The target is the ethyl tert-butyl ether degradation protein EthD from Burkholderiaceae.

Target sequence: MQVCLFLTGASGPRPLLDVAPLRDIDGLHGLIVHEPITQRVDPRIPPAADAPSCVLQLYFDELAALEAAASNDGPIHRALRAQASVECFTQQVMAVRALVSSVPAGGAREQRCTYLVTYEGPADDFDSWLAHYLQHHAPLMSTLPALRELEIYTRIDCTIGLPCARVEAMQRNKVVFDDVSALADALASPVRDLMRRDFHALPPYRGGAPHFAMRSTYGNLAGR

Starting minibinder sequence: MRRERFRVEVDYREFQELLSEASRDLDFLILRLALDRGSPSPDPRERRYLVVFDEEALRRFLRR

Backbone model:
């Protein structure tokens, strides 16, 4: 699993998008739909005021497969046009580091709970920032109780065929749990204090680091 | 303590290998991957890709 397309719906009413045709995309190895949880789950970080109405993650093993799916004649572009929702989404293509296992294709769980974090950037020195994050922050994240998945994403500065506005977050990450209770317990756990100290020790960077609690649906979304 | 940065052009296969290596290696610093080649081929497999390494990542890449 090497690359992920993020499609982010603007805050407010969820944009129309039929995800059923997306499941059959050639070379797609993962599809996740995130919807915001309005319940407060984080005792340390208040909910972001402008949480996205949805976030889609489309995983590909090859950039060529992603670009074909996102072309003018590709299934992603067709799905957006069919609902006139191109302008309701932003896009970003990112490289994937899967540090704790993602749910495999044909996985057992249809729904989990995710904490999505976006570092907007830029960092004064992104190489130093990322080295610190991978060497110090990610190991702490991996010790969160009941953690099911940990993924870290970094920018691929490319242009694909989708006409959606591009965003340029320097880094995204997620931690995934079985349900909202497990997420809340992890965020209140002692390791979270160590993570908070390391967060404040990150090398200099600009922009925010919004945190979004999400209900995540894996794979087939037609029977929701 | 700024490190030198090295820009290397790679083909599609090398680019895909670097993405796969980065996906599994916390200490591997493929720090930015870019497709800035002016008028790129419509076929991603025919493009040249620009990868930025620090010195340690470059040494690892050249030892392959």
């Amino acid at each position: 699993m090497q690359v992920c397309l993020f499609l982010t719906g603007a805050s407010g009413p969820r944009p129309l998008l039929d995800v059923a045709p997306l499941r059959d995309i050639d070379g797609l190895h993962g599809l996740i739909v995130h919807e915001p949880i309005t319940q407060r789950v984080d005792p340390r970080i208040p909910p972001a005021a402008d949480a996205p109405s949805c976030v889609l993650q489309l995983y590909f093993d090859e950039l060529a497969a992603l670009e074909a799916a996102a072309s003018n004649d590709g299934p992603i572009h067709r799905a957006l046009r069919a609902q006139a929702s191109v302008e309701c989404f932003t896009q970003q293509v990112m490289a994937v580091r899967a540090l704790v296992s993602s749910v495999p294709a044909g996985g057992a769980r249809e729904q989990r709970c995710t904490y999505l974090v976006t570092y907007e950037g830029p960092a004064d020195d992104f190489d130093s920032w990322l080295a610190h994050y991978l060497q110090h922050h990610a190991p702490l994240m991996s010790t969160l109780p009941a953690l099911r998945e940990l993924e870290i994403y970094t920018r691929i500065d490319c242009t694909i065929g989708l006409p959606c506005a591009r965003v340029e977050a320097m880094q995204r990450n997620k931690v995934v749990f079985d349900d909202v209770s497990a997420l809340a317990d992890a965020l209140a756990s002692p390791v979270r204090d160590l993570m908070r100290r390391d967060f404040h020790a990150l090398p200099p960077y600009r922009g925010g680091a919004p945190h979004f609690a999400m209900r995540s649906t894996y794979g087939n979304l037609a029977g929701r | 303590m700024r490190r030198e940065r090295f820009r290397v052009e790679v083909d599609y296969r090398e680019f895909q290998e670097l993405l796969s290596e980065a996906s599994r290696d916390l200490d591997f610093l493929i720090l930015r991957l870019a497709l800035d080649r002016g008028s790129p081929s419509p076929d991603p497999r025919e493009r040249r890709y620009l990868v930025v390494f620090d010195e340690e990542a470059l040494r690892r890449f050249l030892r392959r």

Every structure and binding outcome here comes from prediction, not measurement.

The first round combines L31T, in the binder's second strand, with P44A, in a loop. L31 only grazes target F126 and D127, while P44 rests against target A64 and E67. For this binder, the pair is predicted to help binding, and the variant becomes the parent sequence. T31 hydrogen-bonds to target D127 and contacts L130, and A44 lies against target L63 and A64 while its backbone bonds to E67. Binder I30 also gains a backbone hydrogen bond to target R97. The added polar contacts probably contribute, though neither substitution can be credited alone.

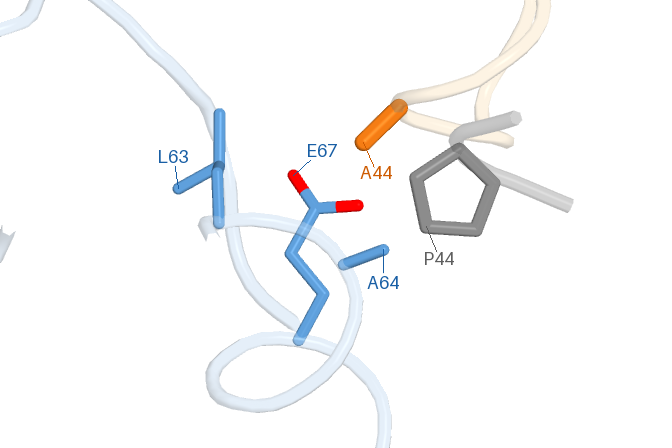
P44A beside target L63, A64 and E67, with the old side chain gray, the new one orange and target residues blue. The close-ups each come from a single predicted structure, whose polar contacts are dashed; the discussion ignores those that don't recur across predictions.

Round 2 places Y12K and A22W in the first helix. Y12 lies against target A64 and hydrogen-bonds to its backbone, whereas A22 scarcely reaches target R97. Given these substitutions, the model would expect greatly diminished binding. No reliable complex emerges, so contacts cannot show whether the lost aromatic ring or the added bulk is responsible.

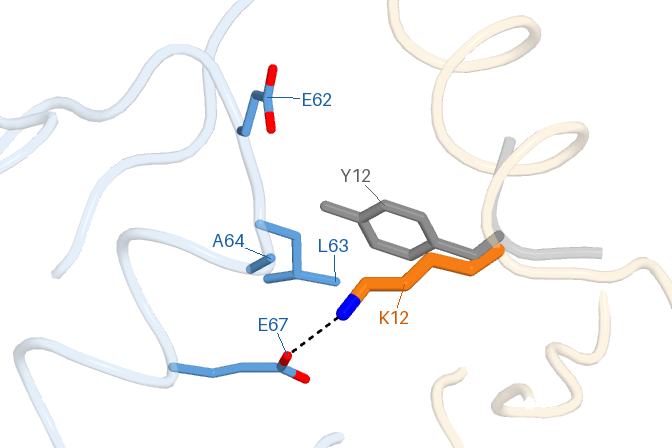
Y12K with target E62, L63, A64 and E67.

Round 3 makes R47K, at a loop arginine that forms a salt bridge with target E67. With this substitution, predicted binding suffers. K47 keeps the bridge and adds a hydrogen bond to the backbone of target T159, but binder R45 loses its salt bridge with target E62. Charge alone seems insufficient, perhaps because the shorter lysine holds the loop differently.

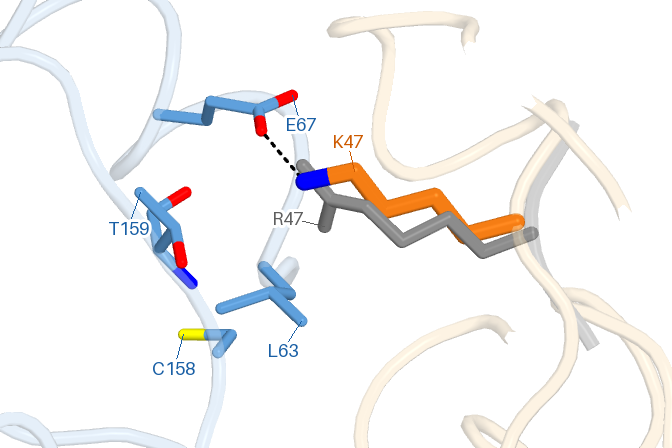
R47K with target L63, E67, C158 and T159.

Round 4 pairs the loop substitutions R3D and R47L. R3 brushes target Q135, and R47 bridges to target E67. Benchmarked against the parent sequence, the variant ranks far lower for predicted binding. Its placement on the target is uncertain. Leucine cannot pair with a carboxylate, which is a plausible cause, but the charge reversal at position 3 may also matter.

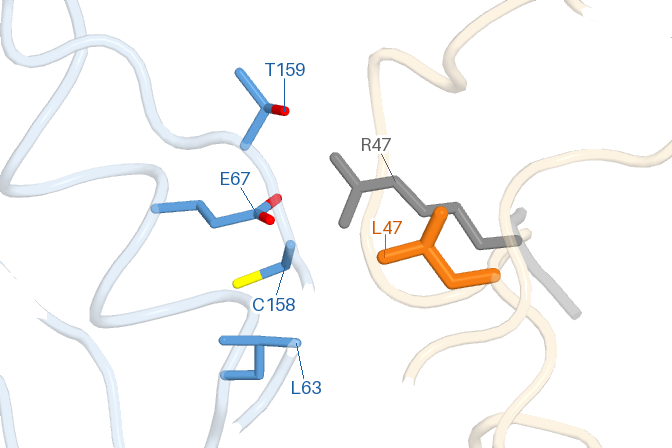
R47L laid onto the parent's pose, with target L63, E67, C158 and T159.

Round 5 introduces L19F in the first helix and R45P in a loop. L19 sits against target Q2, while R45 forms a salt bridge with target E62 and contacts A64. The pair is predicted to hinder binding severely, and no dependable bound structure results. Proline removes a charge and constrains the backbone, and phenylalanine may crowd the helix face, so either could be at fault.

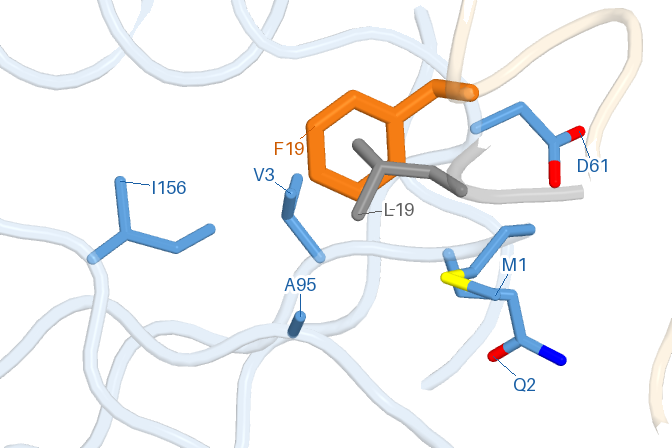
L19F with target M1, Q2, V3, D61, A95 and I156.

Round 6 combines Y12I with V52H in the third strand. Y12 holds target A64 through packing and a hydrogen bond, while V52 has only marginal contact with target D127. The model would expect much weaker binding from this variant, and it cannot place the binder with confidence. Isoleucine lacks the reach and hydroxyl of tyrosine, which may explain the drop, although V52H is not ruled out.

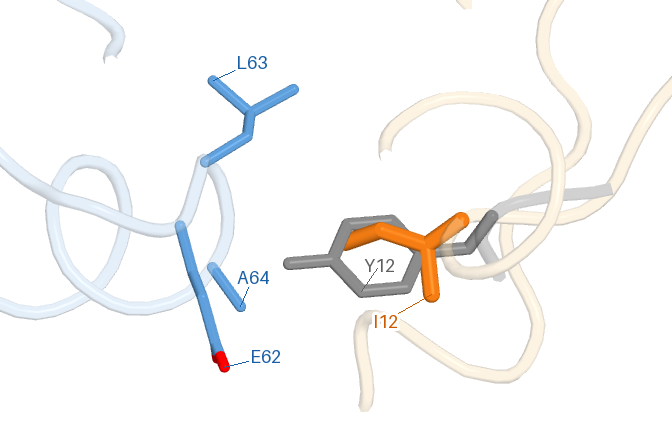
Y12I with target E62, L63 and A64.

Round 7 makes L26E, at a loop leucine nestled against target L99 and L134. Here, computed binding suffers. E26 largely withdraws from both leucines, probably because a carboxylate suits this nonpolar patch poorly. The backbone hydrogen bond of binder I30 moves from target R97 to T154, and binder L33 loses its backbone pairing with target D157. New links from binder R7 to target D127 and from binder F28 to target R97 apparently do not compensate.

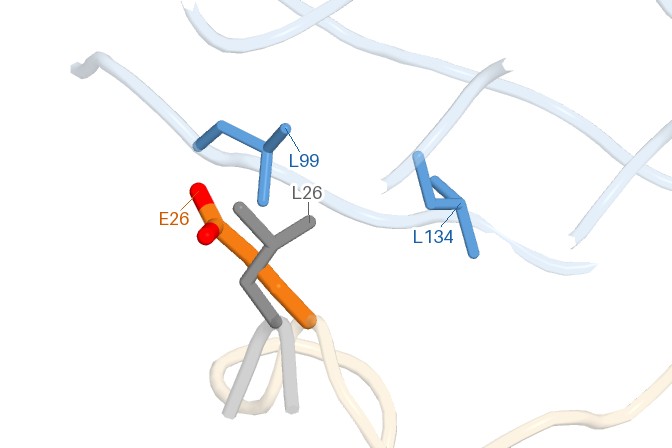
L26E with target L99 and L134.

Round 8 changes neighbors in the first helix with A22M and S23H. A22 lightly contacts target R97, and S23 skims target V96, R97 and A98. Set against the parent sequence, the variant ranks higher for predicted binding, and both substitutions are carried forward. M22 lies across target A95, R97 and T154. H23 contacts target Q2, V96 and A98, hydrogen-bonds to the V96 backbone and pairs its own backbone with that of A98. Nearby, binder F28 gains a backbone bond to target R97, and binder L29 and T31 settle against target L130 and F126, respectively. The larger side chains appear to fill underused space, though their separate shares are unknown.

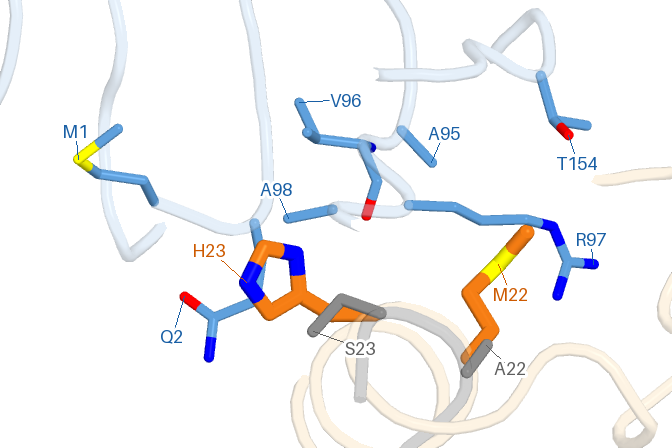
A22M and S23H with target M1, Q2, A95, V96, R97, A98 and T154.

Round 9 tests L19F with the loop substitution R2H. L19 contacts target Q2, and R2 forms a salt bridge with target D125. For this binder, the combination is predicted to hinder binding greatly, leaving no trustworthy pose. Its recurrence in a large loss suggests that a rigid ring fits poorly at position 19, but here, as in round 5, a salt-bridging arginine is removed as well.

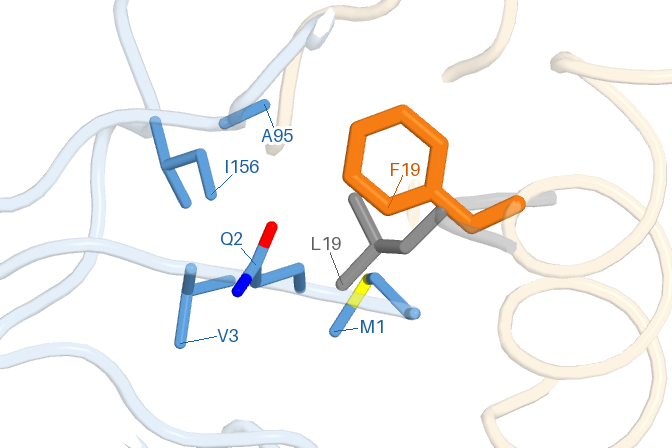
L19F with target M1, Q2, V3, A95 and I156.

Round 10 makes the loop substitutions L26M and I30K. L26 rests on target L99, and I30 lies loosely near target R97, L130 and T154. Given this pair, expected binding is sharply diminished. M26 contacts target L99 and L134, but K30 only skirts the target helix from D127 to Q135. Binder L29 gains a backbone bond to target R97, while binder Y12, M22 and H23 lose interactions with target E62, T154 and V96, respectively. Since methionine preserves the nonpolar contact, the unpaired lysine is the likelier cause, though it is not tested alone.

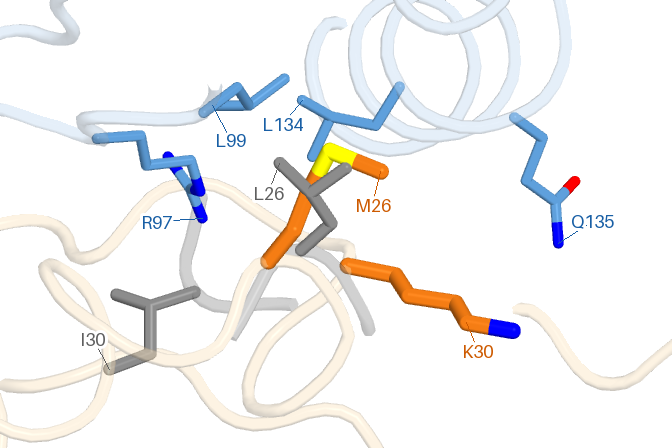
L26M and I30K with target R97, L99, L134 and Q135.

Round 11 joins H23Q to the loop substitution L29V. H23 engages target Q2, V96 and A98, and L29 leans on target L130 and A131. With these changes, modelled binding suffers heavily. Q23 turns to target M1, contacting it and bonding to its backbone, and V29 merely grazes target L134. Binder M22 and T31 also lose their packing against target T154 and F126, respectively. The pair probably loosens the hold on both the target's strand and its helix.

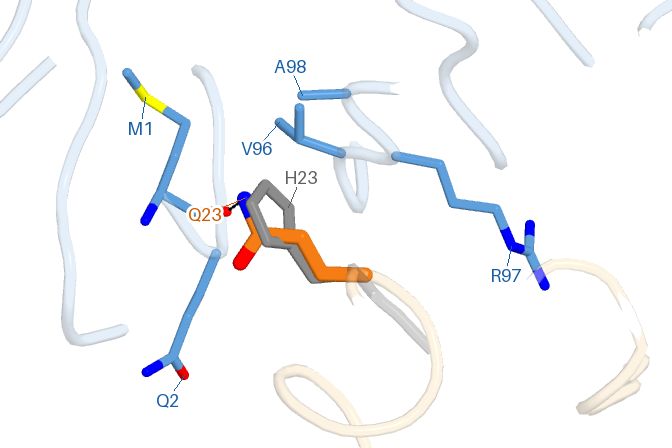
H23Q with target M1, Q2, V96, R97 and A98.

Round 12 makes S20A, at a first-helix serine that sits against target Q2. The variant ranks about level with the parent sequence for predicted binding and is not kept. A20 makes the same contact, which suggests that the hydroxyl adds little.

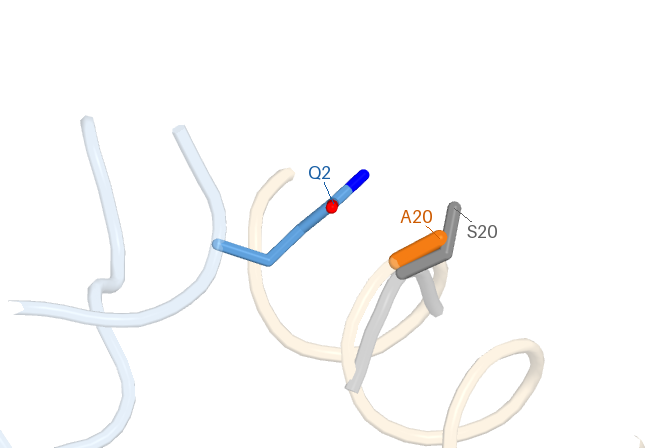
S20A with target Q2.

Round 13 places Y12N and M22D in the first helix. Y12 hydrogen-bonds to target E62 and the A64 backbone, and M22 covers target A95, R97 and T154. Together they are predicted to hinder binding severely, and the model settles on no convincing complex. Both replacements are short and polar, so they may fail to span the gaps that tyrosine and methionine fill.

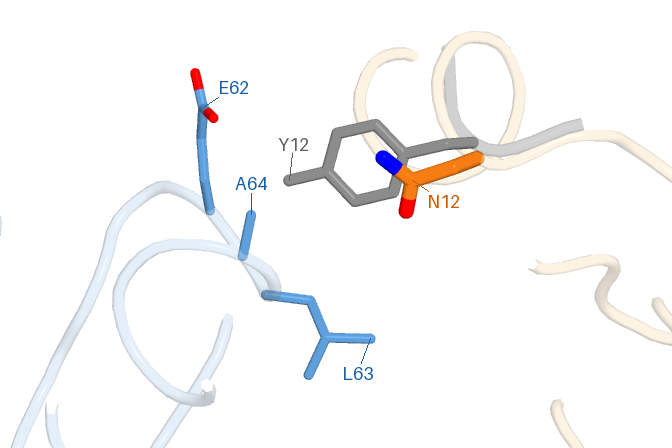
Y12N laid onto the parent's pose, with target E62, L63 and A64.

Round 14 makes Q16L in the same helix. Q16 hydrogen-bonds to the backbone of target D61 and L63 and rests against E62. Given Q16L, the model would expect greatly diminished binding. No bound arrangement is predicted with confidence. Leucine is similar in size but has no side-chain amide, so the lost hydrogen bonds are the likely cause.

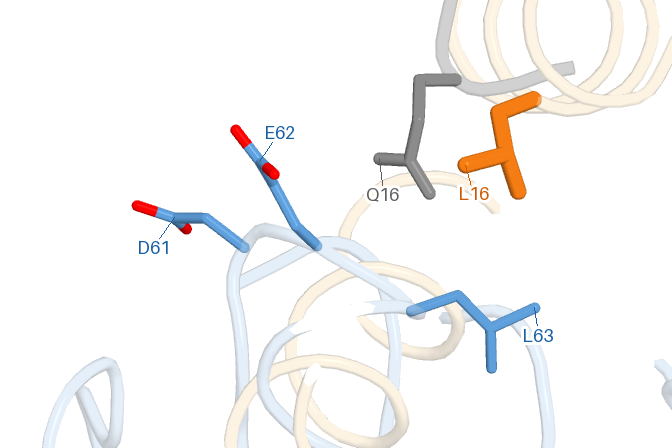
Q16L laid onto the parent's pose, with target D61, E62 and L63.

Round 15 makes R5Y in the first strand, where R5 lies against target D127 and forms a salt bridge with it. With R5Y, predicted binding improves, and the substitution is kept. Y5 still contacts target D127 and now hydrogen-bonds to its backbone, while binder R32 takes over the salt bridge. This arrangement seems to outweigh the loss of the interactions that binder F28, L29 and T31 gained in round 8.

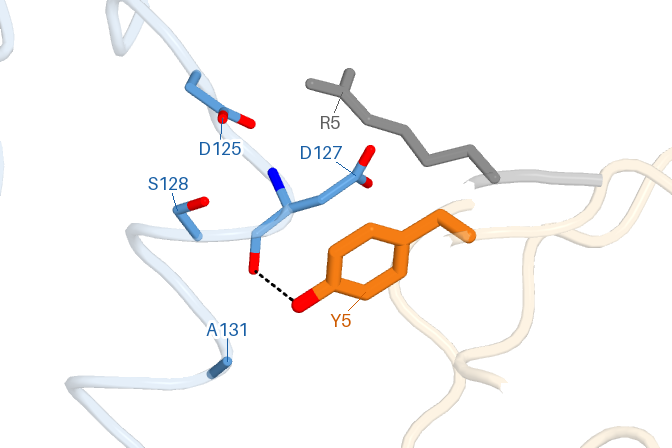
R5Y with target D125, D127, S128 and A131.

The best design carries R5Y, A22M, S23H, L31T and P44A. It ranks far above the starting sequence for predicted binding, and its interface is modelled with confidence.

Final sequence: MRREYFRVEVDYREFQELLSEMHRDLDFLITRLALDRGSPSPDARERRYLVVFDEEALRRFLRR

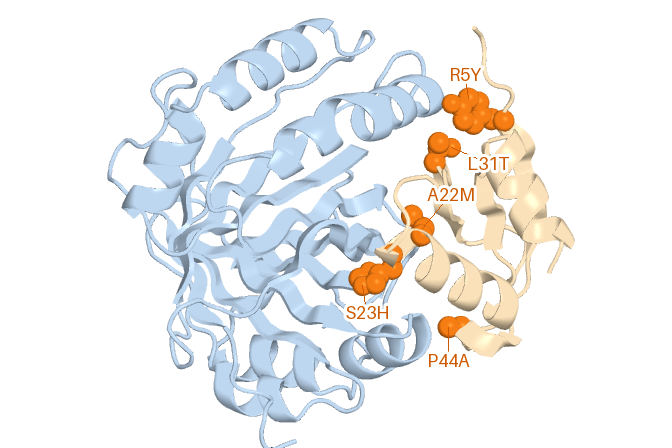
The final complex, with the target pale blue, the binder pale orange and side chains that differ from the start as orange spheres.

Against this target, the predictions favor a binder helix whose side chains hydrogen-bond to exposed backbone: glutamine at 16 for target D61 and L63, tyrosine at 12 for target A64, and histidine at 23 for target V96. They favor nonpolar packing alongside, with methionine at 22 on target A95 and leucines at 19, 26 and 29 on target Q2, the L99 and L134 patch, and A131. Target D127 is best met by binder Y5, T31 and R32, and target E67 by arginine at 47, with alanine at 44 nearby. Binder L33 and L35, never varied, pair their backbones with that of target D157, and position 20 accepts serine or alanine.

Single substitutions argue against leucine at 16, glutamate at 26 and lysine at 47. Less certainly, because they come from paired changes, the predictions also disfavor replacing binder Y12 or H23, shortening L29, and introducing phenylalanine at 19, tryptophan or aspartate at 22, lysine at 30, proline at 45 or leucine at 47.